Q: A lone proline sits in a loop at this binding site, alongside small helix residues and a few arginines. The target is a bacterial DUF4242 domain-containing protein: MAQDGLQTFVIERPIPGVGSFPLARKEGISRASNAAIAQMEGKVEWVHSYLTEVGTVCIYRATDEGQIADHAQLAGAPLGPITAVDRVLPD

The starting binder is a nanobody: QVQLVESGGGLAQAGGSLRLSCAASGRTFDDLAMAWFRQPPGKEREFVAAGPGYYGITYYADSVKGRFTISRDNAKNTVYLQMNSLKPEDTAVYYCAAIEGGYPMEPEDYDYWGQGTQVTVSS

Predicted starting complex, target first:
């Protein structure tokens, strides 16, 4: 558990073709996700997301895995595997 | 400020179909989370369907899954509820609801509501 009470998670979301969505739609995804986060009282923070042709790989900080699931419901986002990050490989 | 106006309600026979529309005005429709709720006679409002948003996901209550389809046309600022295989228990006032941002499933989380449109399904 990090000092601020948030852990890092990797979330895979199956969204076929998302890497090729129009820019305006990608921006809409970001707004929808951030609006959901705003309702969650600091329990979830978005770090960044990678978009591919099969979905997104998202990096979030959250108090627990349950908050990641709650965020997905609020955002209207699909949810795939959630993986807790213990550490980062050193360079 | 957002205004929502439902239409398309009425009387249907069991097994029939109706299509409800909800026209939104006042703010950018594309960013609104849109949902349908209904209030059967003598009961509390209950969730029917929500979406689709930018992710493209739709949600349905189990009681309507496979029979009802929510869709939206952002060019017309309108969300639709296609209701097929209607049953007498689908009789209710149907409400369109909206909120800026996320997609909550509880009625108390939605900020904007239409006046409702009556759907009556006879045997």
């Amino acid at each position: 558990m990090a000092q601020d009470g948030l852990q890092t998670f990797v979330i895979e979301r199956p969204i076929p073709g998302v890497g090729s969505f129009p820019l305006a739609r990608k921006e809409g995804i970001s707004r929808a996700s951030n609006a959901a986060i705003a309702q969650m009282e600091g329990k979830v923070e978005w770090v960044h997301s990678y978009l591919t042709e099969v979905g997104t790989v998202c990096i979030y900080r959250a108090t627990d895995e349950g908050q990641i699931a709650d965020h997905a419901q609020l955002a209207g986002a699909p949810l795939g595997p959630i993986t807790a990050v213990d550490r980062v490989l050193p360079d | 400020q957002v205004q929502l106006v439902e239409s398309g309600g009425g009387l249907a026979q069991a097994g029939g179909s109706l299509r409800l529309s909800c026209a939104a005005s006042g703010r950018t429709f594309d960013d609104l989370a849109m949902a349908w709720f209904r209030q059967p006679p003598g009961k509390e409002r209950e969730f029917v369907a929500a979406g689709p948003g930018y992710y493209g996901i739709t949600y349905y209550a189990d009681s309507v899954k496979g029979r009802f389809t929510i869709s939206r046309d952002n060019a017309k600022n309108t969300v639709y509820l296609q209701m097929n295989s209607l049953k007498p228990e689908d009789t209710a006032v149907y409400y369109c609801a909206a909120i800026e941002g996320g997609y909550p499933m509880e009625p108390e989380d939605y900020d904007y509501w239409g006046q409702g449109t009556q759907v009556t399904v006879s045997s």

How do they meet?

A: Every structure here is computed, and every change in binding is a model's estimate rather than a measurement. Numbering runs sequentially along each chain.

In the binder's CDR1, Asp31 forms a salt bridge with target Arg31. In CDR2, Tyr54 lies against a target helix, while Tyr55 and Ile57 meet that proline, Pro78, and Tyr59 touches target Gly76. In CDR3, Tyr103 makes a backbone-to-backbone hydrogen bond with target Leu74.

Q: If the first step is M105L, does the binder lose grip on the target?

A: No, its predicted grip stays about the same. Methionine and leucine both only graze target Gln73 from this CDR3 position. The starting design remains the current lead.

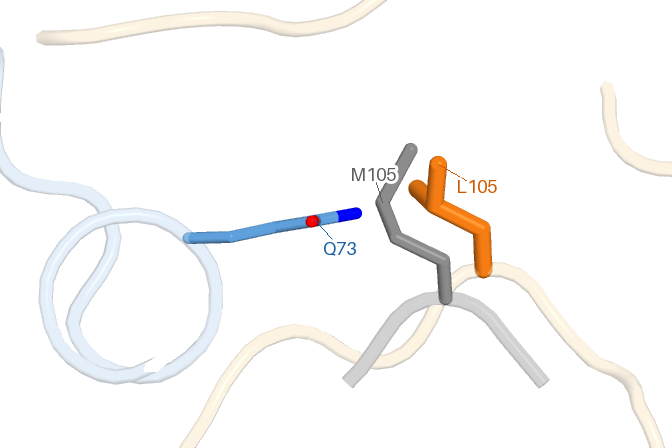
M105L near target Gln73, with the old side chain gray, the new one orange and target residues blue. In every panel, a dashed line is a polar contact in that particular model; the description keeps to bonds found in a majority of the models.

Q: Does Y103E rate as positive, negative or null for affinity?

A: Negative, the model predicts, so it is dropped. Besides its backbone bond, binder Tyr103 rests on target Ala75 and Gly76. Glutamate cannot be placed reliably; its charge may suit this uncharged patch poorly.

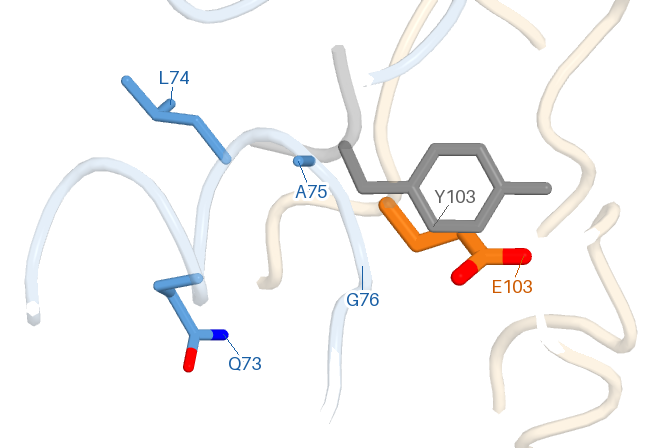
Y103E beside target Gln73, Leu74, Ala75 and Gly76.

Q: Is Y103S harmful or helpful?

A: Neither, by prediction, so tyrosine stays. Serine gives up the packing on target Ala75 and Gly76 but keeps the backbone bond to Leu74, suggesting that the ring is dispensable in the starting design.

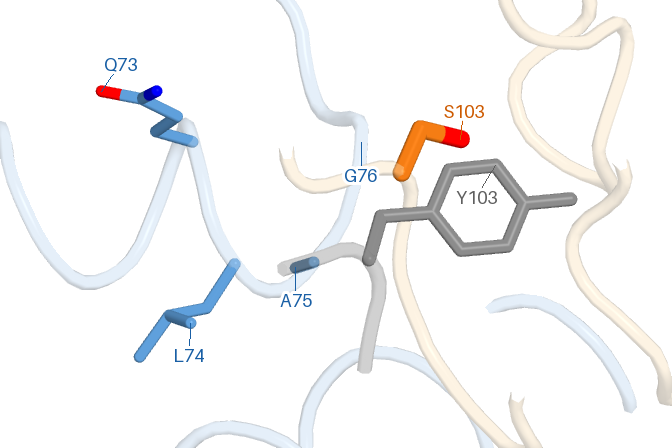
Y103S beside target Gln73, Leu74, Ala75 and Gly76.

Q: Relative to the current lead, is Y54M+G56D+G102L tighter or looser?

A: Looser in the model, and it is discarded. Binder Tyr54 normally lies along target Arg25, Gly28 and Ile29 and hydrogen-bonds to Arg31, while both binder glycines only brush the target. The new residues have no dependable placement, and no single substitution can be blamed.

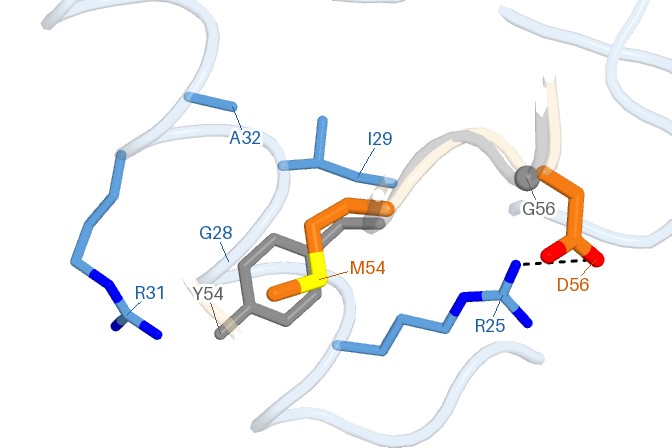
Y54M and G56D with target Arg25, Gly28, Ile29 and Arg31.

Q: What happens to binding with L32F+Y55F+G101T?

A: It is predicted to improve, making this the current lead. Binder position 32 makes no lasting contact either way. Phe55 keeps tyrosine's largely nonpolar surroundings: target Ile15, Ile29 and Ala75 through Pro78. In CDR3, where Gly101 only skims target Ala35, Thr101 packs against Ala36, Gln39 and Leu74 and hydrogen-bonds to Gln39. Those added contacts are a plausible cause, though this step cannot separate the substitutions.

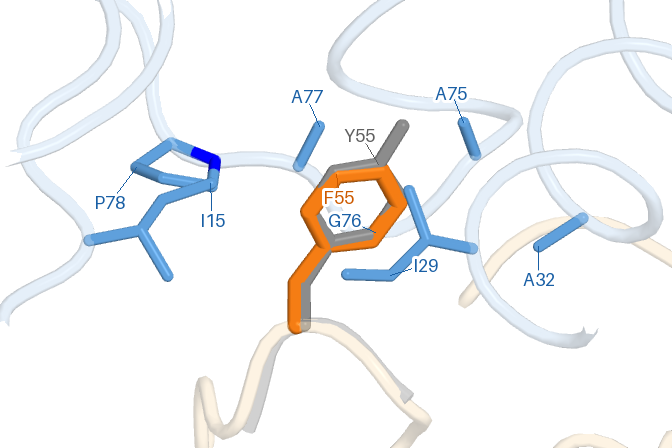
Y55F among target Ile15, Ile29 and Ala75 through Pro78.

Q: How does binding shift, if at all, with F55D?

A: Sharply downward in the prediction, so Phe55 stays. Aspartate finds no clear position in place of the ring. A short, charged side chain probably cannot cover target Ile15, Ile29 and Pro78, and would be costly to bury.

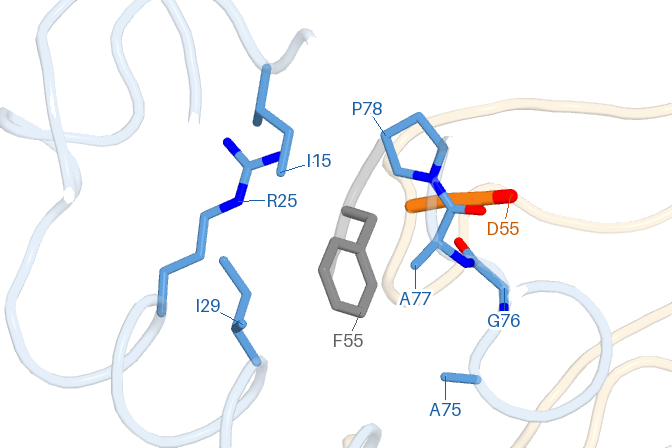
F55D laid onto the earlier pose, with target Ile15, Ile29 and Pro78.

Q: Does the binder lose grip with Y103N?

A: Yes, its modelled grip loosens greatly, and tyrosine is kept. Binder Tyr103 now rests only on target Gly76, and asparagine's placement is uncertain. That modest contact does not explain such a loss, especially as the starting design tolerates serine.

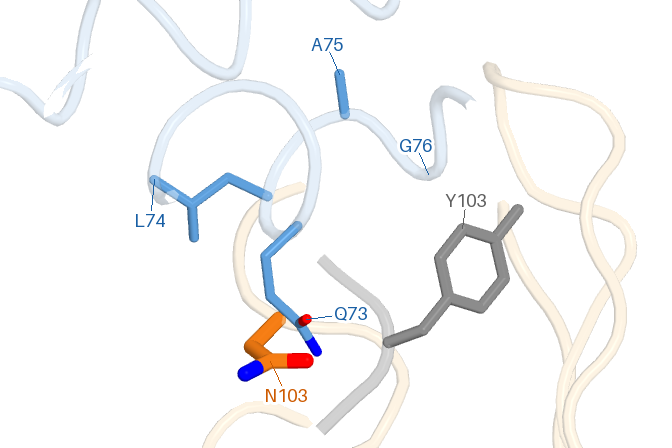
Y103N laid onto the earlier pose, with target Gln73 through Gly76.

Q: How does I57V rate for affinity: positive, negative or null?

A: Positive, as computed, and it joins the current lead. Binder Ile57 touches target Ala77 and Pro78; valine keeps both and adds Gly76. Being one carbon smaller may let it settle closer to this loop.

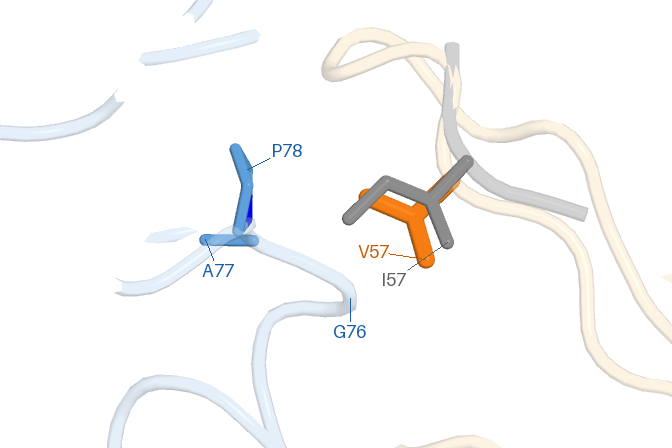
I57V against target Gly76, Ala77 and Pro78.

Q: Does Y54F+F55N+V57I harm or help?

A: It harms predicted binding severely and is set aside. It removes the hydroxyl of binder Tyr54, a likely partner for target Arg31, swaps the Phe55 ring for a small amide and undoes the previous gain. None of the new residues is reliably placed, and their shares of the loss are unknown.

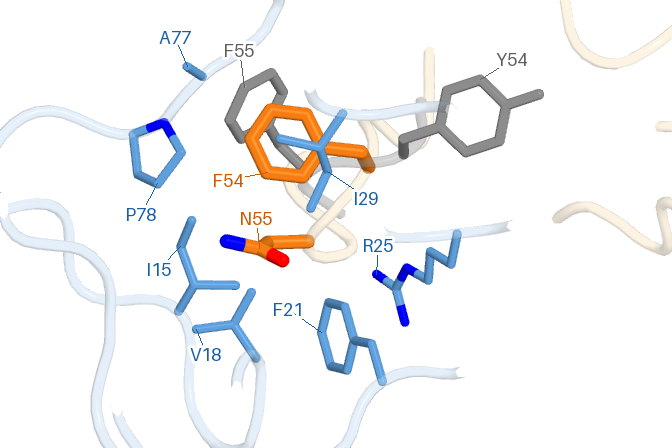
F55N and Y54F laid onto the earlier pose, with target Ile15, Arg25, Ile29 and Pro78.

Q: Is Y103R a tighter or looser binder than the current lead?

A: Much looser, by prediction, so the lead stands. Tyrosine's contact with target Gly76 gives way to an arginine with no well-defined position. The contacts offer no firm reason.

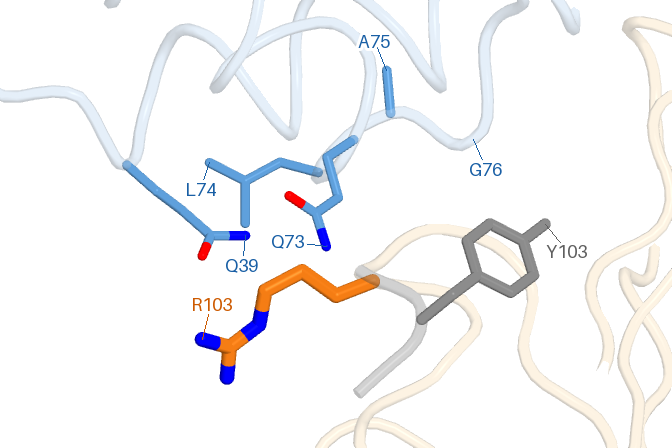
Y103R with target Gln39 and Gln73 through Gly76.

Q: What happens if the next step is F29E?

A: Computed binding gets weaker, and Phe29 is retained. Neither side chain at this CDR1 position consistently touches the target, so the cause may be indirect. Phenylalanine here often anchors the loop in a nanobody's core, which glutamate would do poorly.

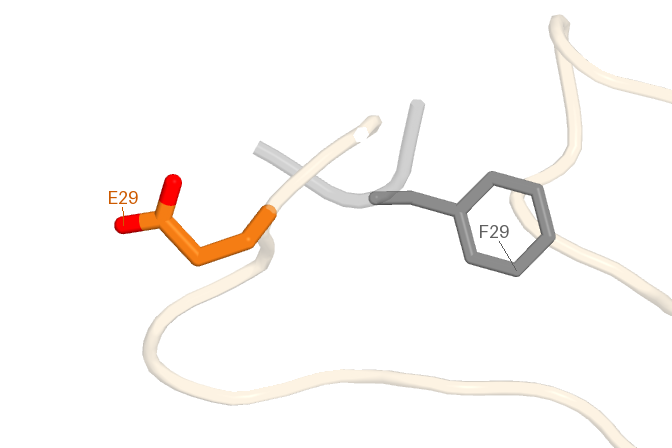
F29E in the binder, with no target residue near enough to draw.

Q: Which way, if any, does binding shift with D31V+T101N+Y103R?

A: Far downward in the model, and nothing carries forward. Valine cannot keep the salt bridge to target Arg31, and the threonine now lying against target Ala35, Ala36 and Gln39 is replaced. All the new placements are uncertain. Since Y103R alone is very damaging, the other substitutions cannot be judged.

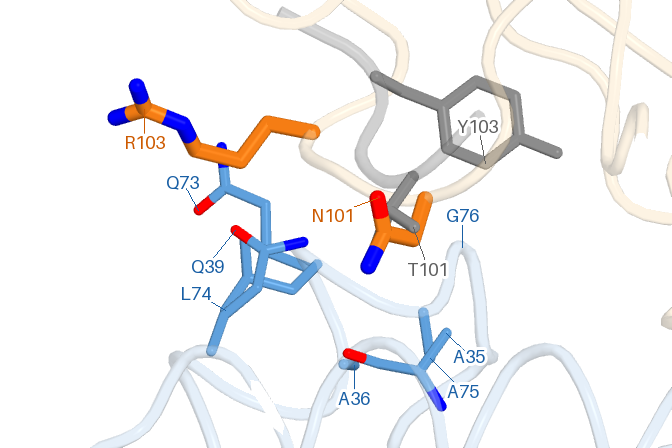
T101N and Y103R with target Ala35, Ala36, Gln39 and Gln73 through Gly76.

Q: With T101I, does the binder lose grip?

A: No, its grip is expected to tighten, and this becomes the current lead. Isoleucine keeps threonine's contacts with target Ala35, Ala36 and Gln39 and also reaches Leu74. A larger, nonpolar branch seems to bridge these helical surfaces better.

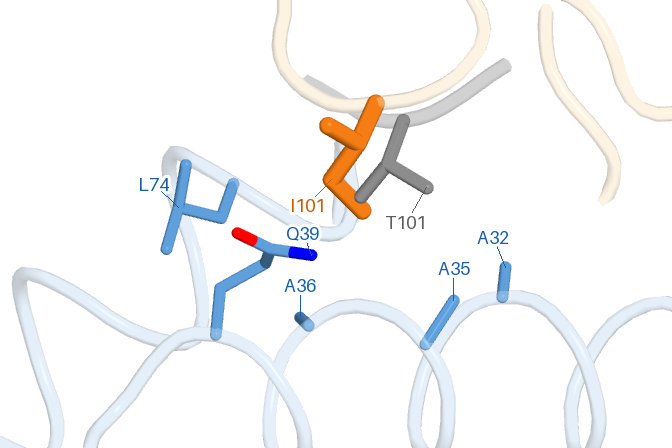
T101I among target Ala35, Ala36, Gln39 and Leu74.

Q: Is F55I positive, negative or null for affinity?

A: Strongly negative, as modelled, so phenylalanine remains. Its ring spans target Ile15, Ile29 and Ala75 through Pro78, whereas isoleucine has no convincing placement. Hydrophobicity alone appears insufficient: this patch seems to need the broad, flat face that phenylalanine and tyrosine share.

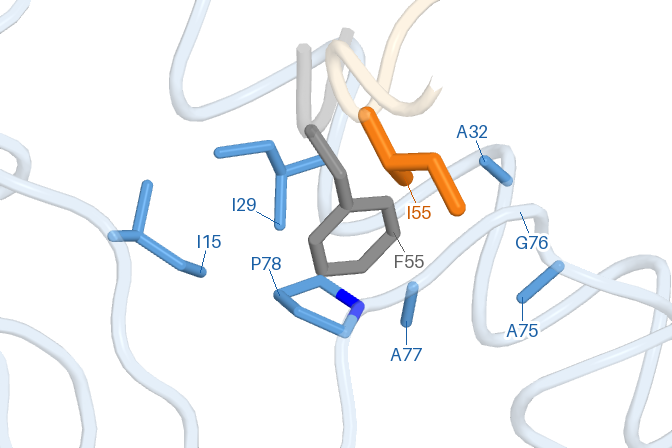
F55I laid onto the earlier pose, with target Ile15, Ile29 and Ala75 through Pro78.

Q: Is G56P+V57L+G102N harmful or helpful?

A: Very harmful to predicted binding, and it is dropped. In the current lead, Gly56 brushes target Arg25, Val57 sits on the Pro78 loop, and Gly102 now shares a backbone hydrogen bond with target Leu74. Their replacements cannot be located with confidence. Added bulk or lost backbone freedom could be responsible.

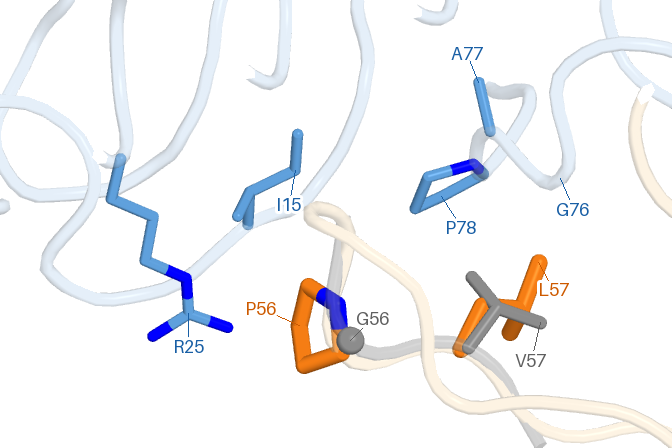
V57L and G56P with target Ile15, Arg25 and Gly76 through Pro78.

Q: Compared with the current lead, is G102V tighter or looser?

A: Looser, the model says, so glycine stays. Valine packs against target Ala35, Ala36 and Leu74, but the backbone bond disappears and binder Ile101 loses target Ala35, Ala36 and Gln39. Binder Tyr59 gains contact with target Gln73 and Gly76, including a hydrogen bond to the Gln73 backbone. Valine seems to displace its neighbor at a cost these gains cannot repay.

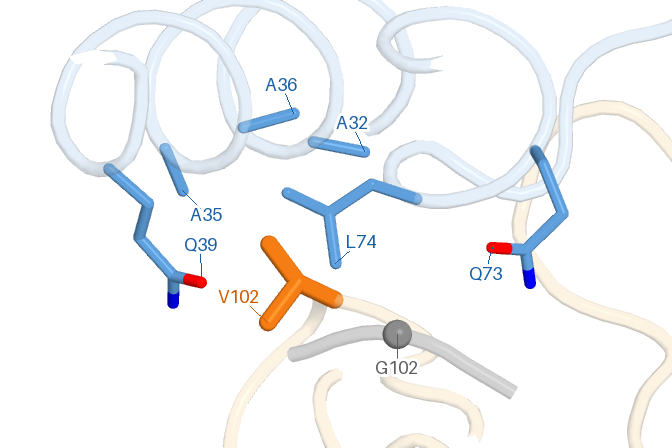
G102V with target Ala35, Ala36, Gln39 and Leu74.

Q: What does I101G do to binding?

A: Predicted binding gets much weaker, and isoleucine is kept. Glycine loses target Ala35 and Ala36 and scarcely reaches Gln39 and Leu74, although binder Tyr59 picks up target Gly76. This supports the idea that position 101 needs a side chain to fill that space.

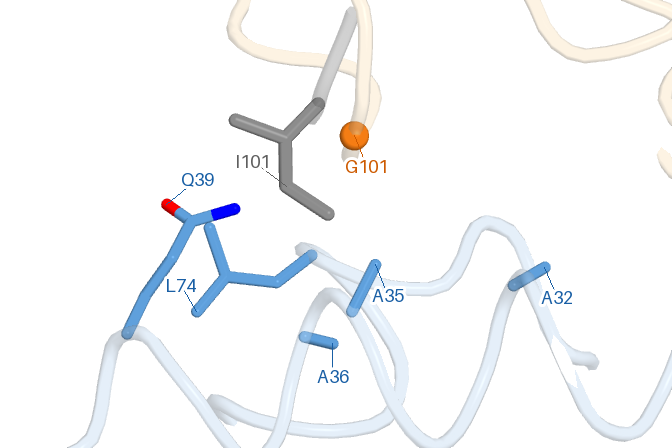
I101G with target Ala35, Ala36, Gln39 and Leu74.

Q: Does binding shift with Y103M, and how?

A: It shifts steeply downward in the prediction, leaving the lead unchanged. Tyrosine lies against target Gly76, while methionine only grazes Gln73 and Gly76. That difference hardly accounts for the size of the drop.

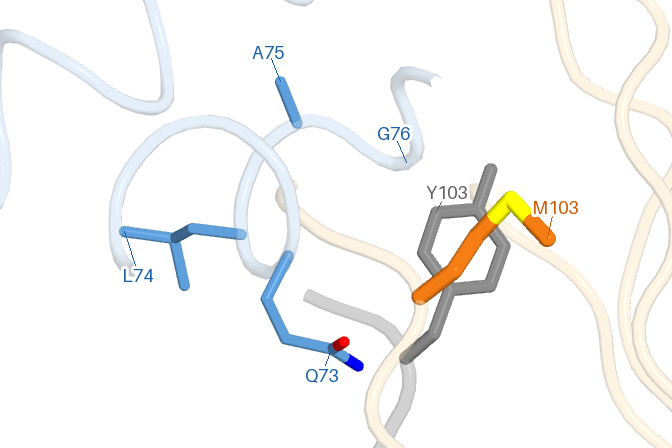
Y103M beside target Gln73, Leu74, Ala75 and Gly76.

Q: Which design is best overall?

A: The one carrying L32F+Y55F+I57V+G101I, predicted to bind far better than the start: QVQLVESGGGLAQAGGSLRLSCAASGRTFDDFAMAWFRQPPGKEREFVAAGPGYFGVTYYADSVKGRFTISRDNAKNTVYLQMNSLKPEDTAVYYCAAIEIGYPMEPEDYDYWGQGTQVTVSS

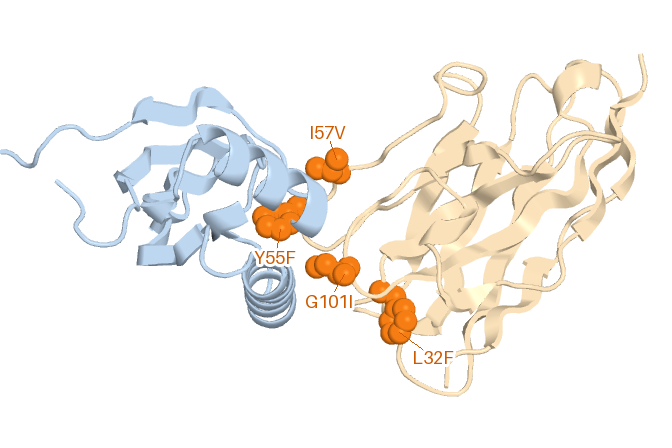
The final complex, target pale blue and binder pale orange, with side chains that differ from the start as orange spheres.

Q: What does this target want from a binder?

A: The predictions favor closely fitted nonpolar side chains: an aromatic ring at binder position 55 against target Ile15, Ile29 and Pro78, a compact valine at 57 on the loop from Gly76 to Pro78, and isoleucine at 101 across Ala35, Ala36, Gln39 and Leu74. They also favor binder Gly102, bonded through its backbone to target Leu74, and Tyr103 beside target Gly76. Binder Asp31 and Tyr54 supply polar contacts to target Arg31, though neither is tested alone.

They disfavor aspartate or isoleucine at 55, glycine at 101, added bulk at 102 and glutamate in place of Phe29. Replacing Tyr103 is risky too: only serine is tolerated, and it is tried only in the starting design.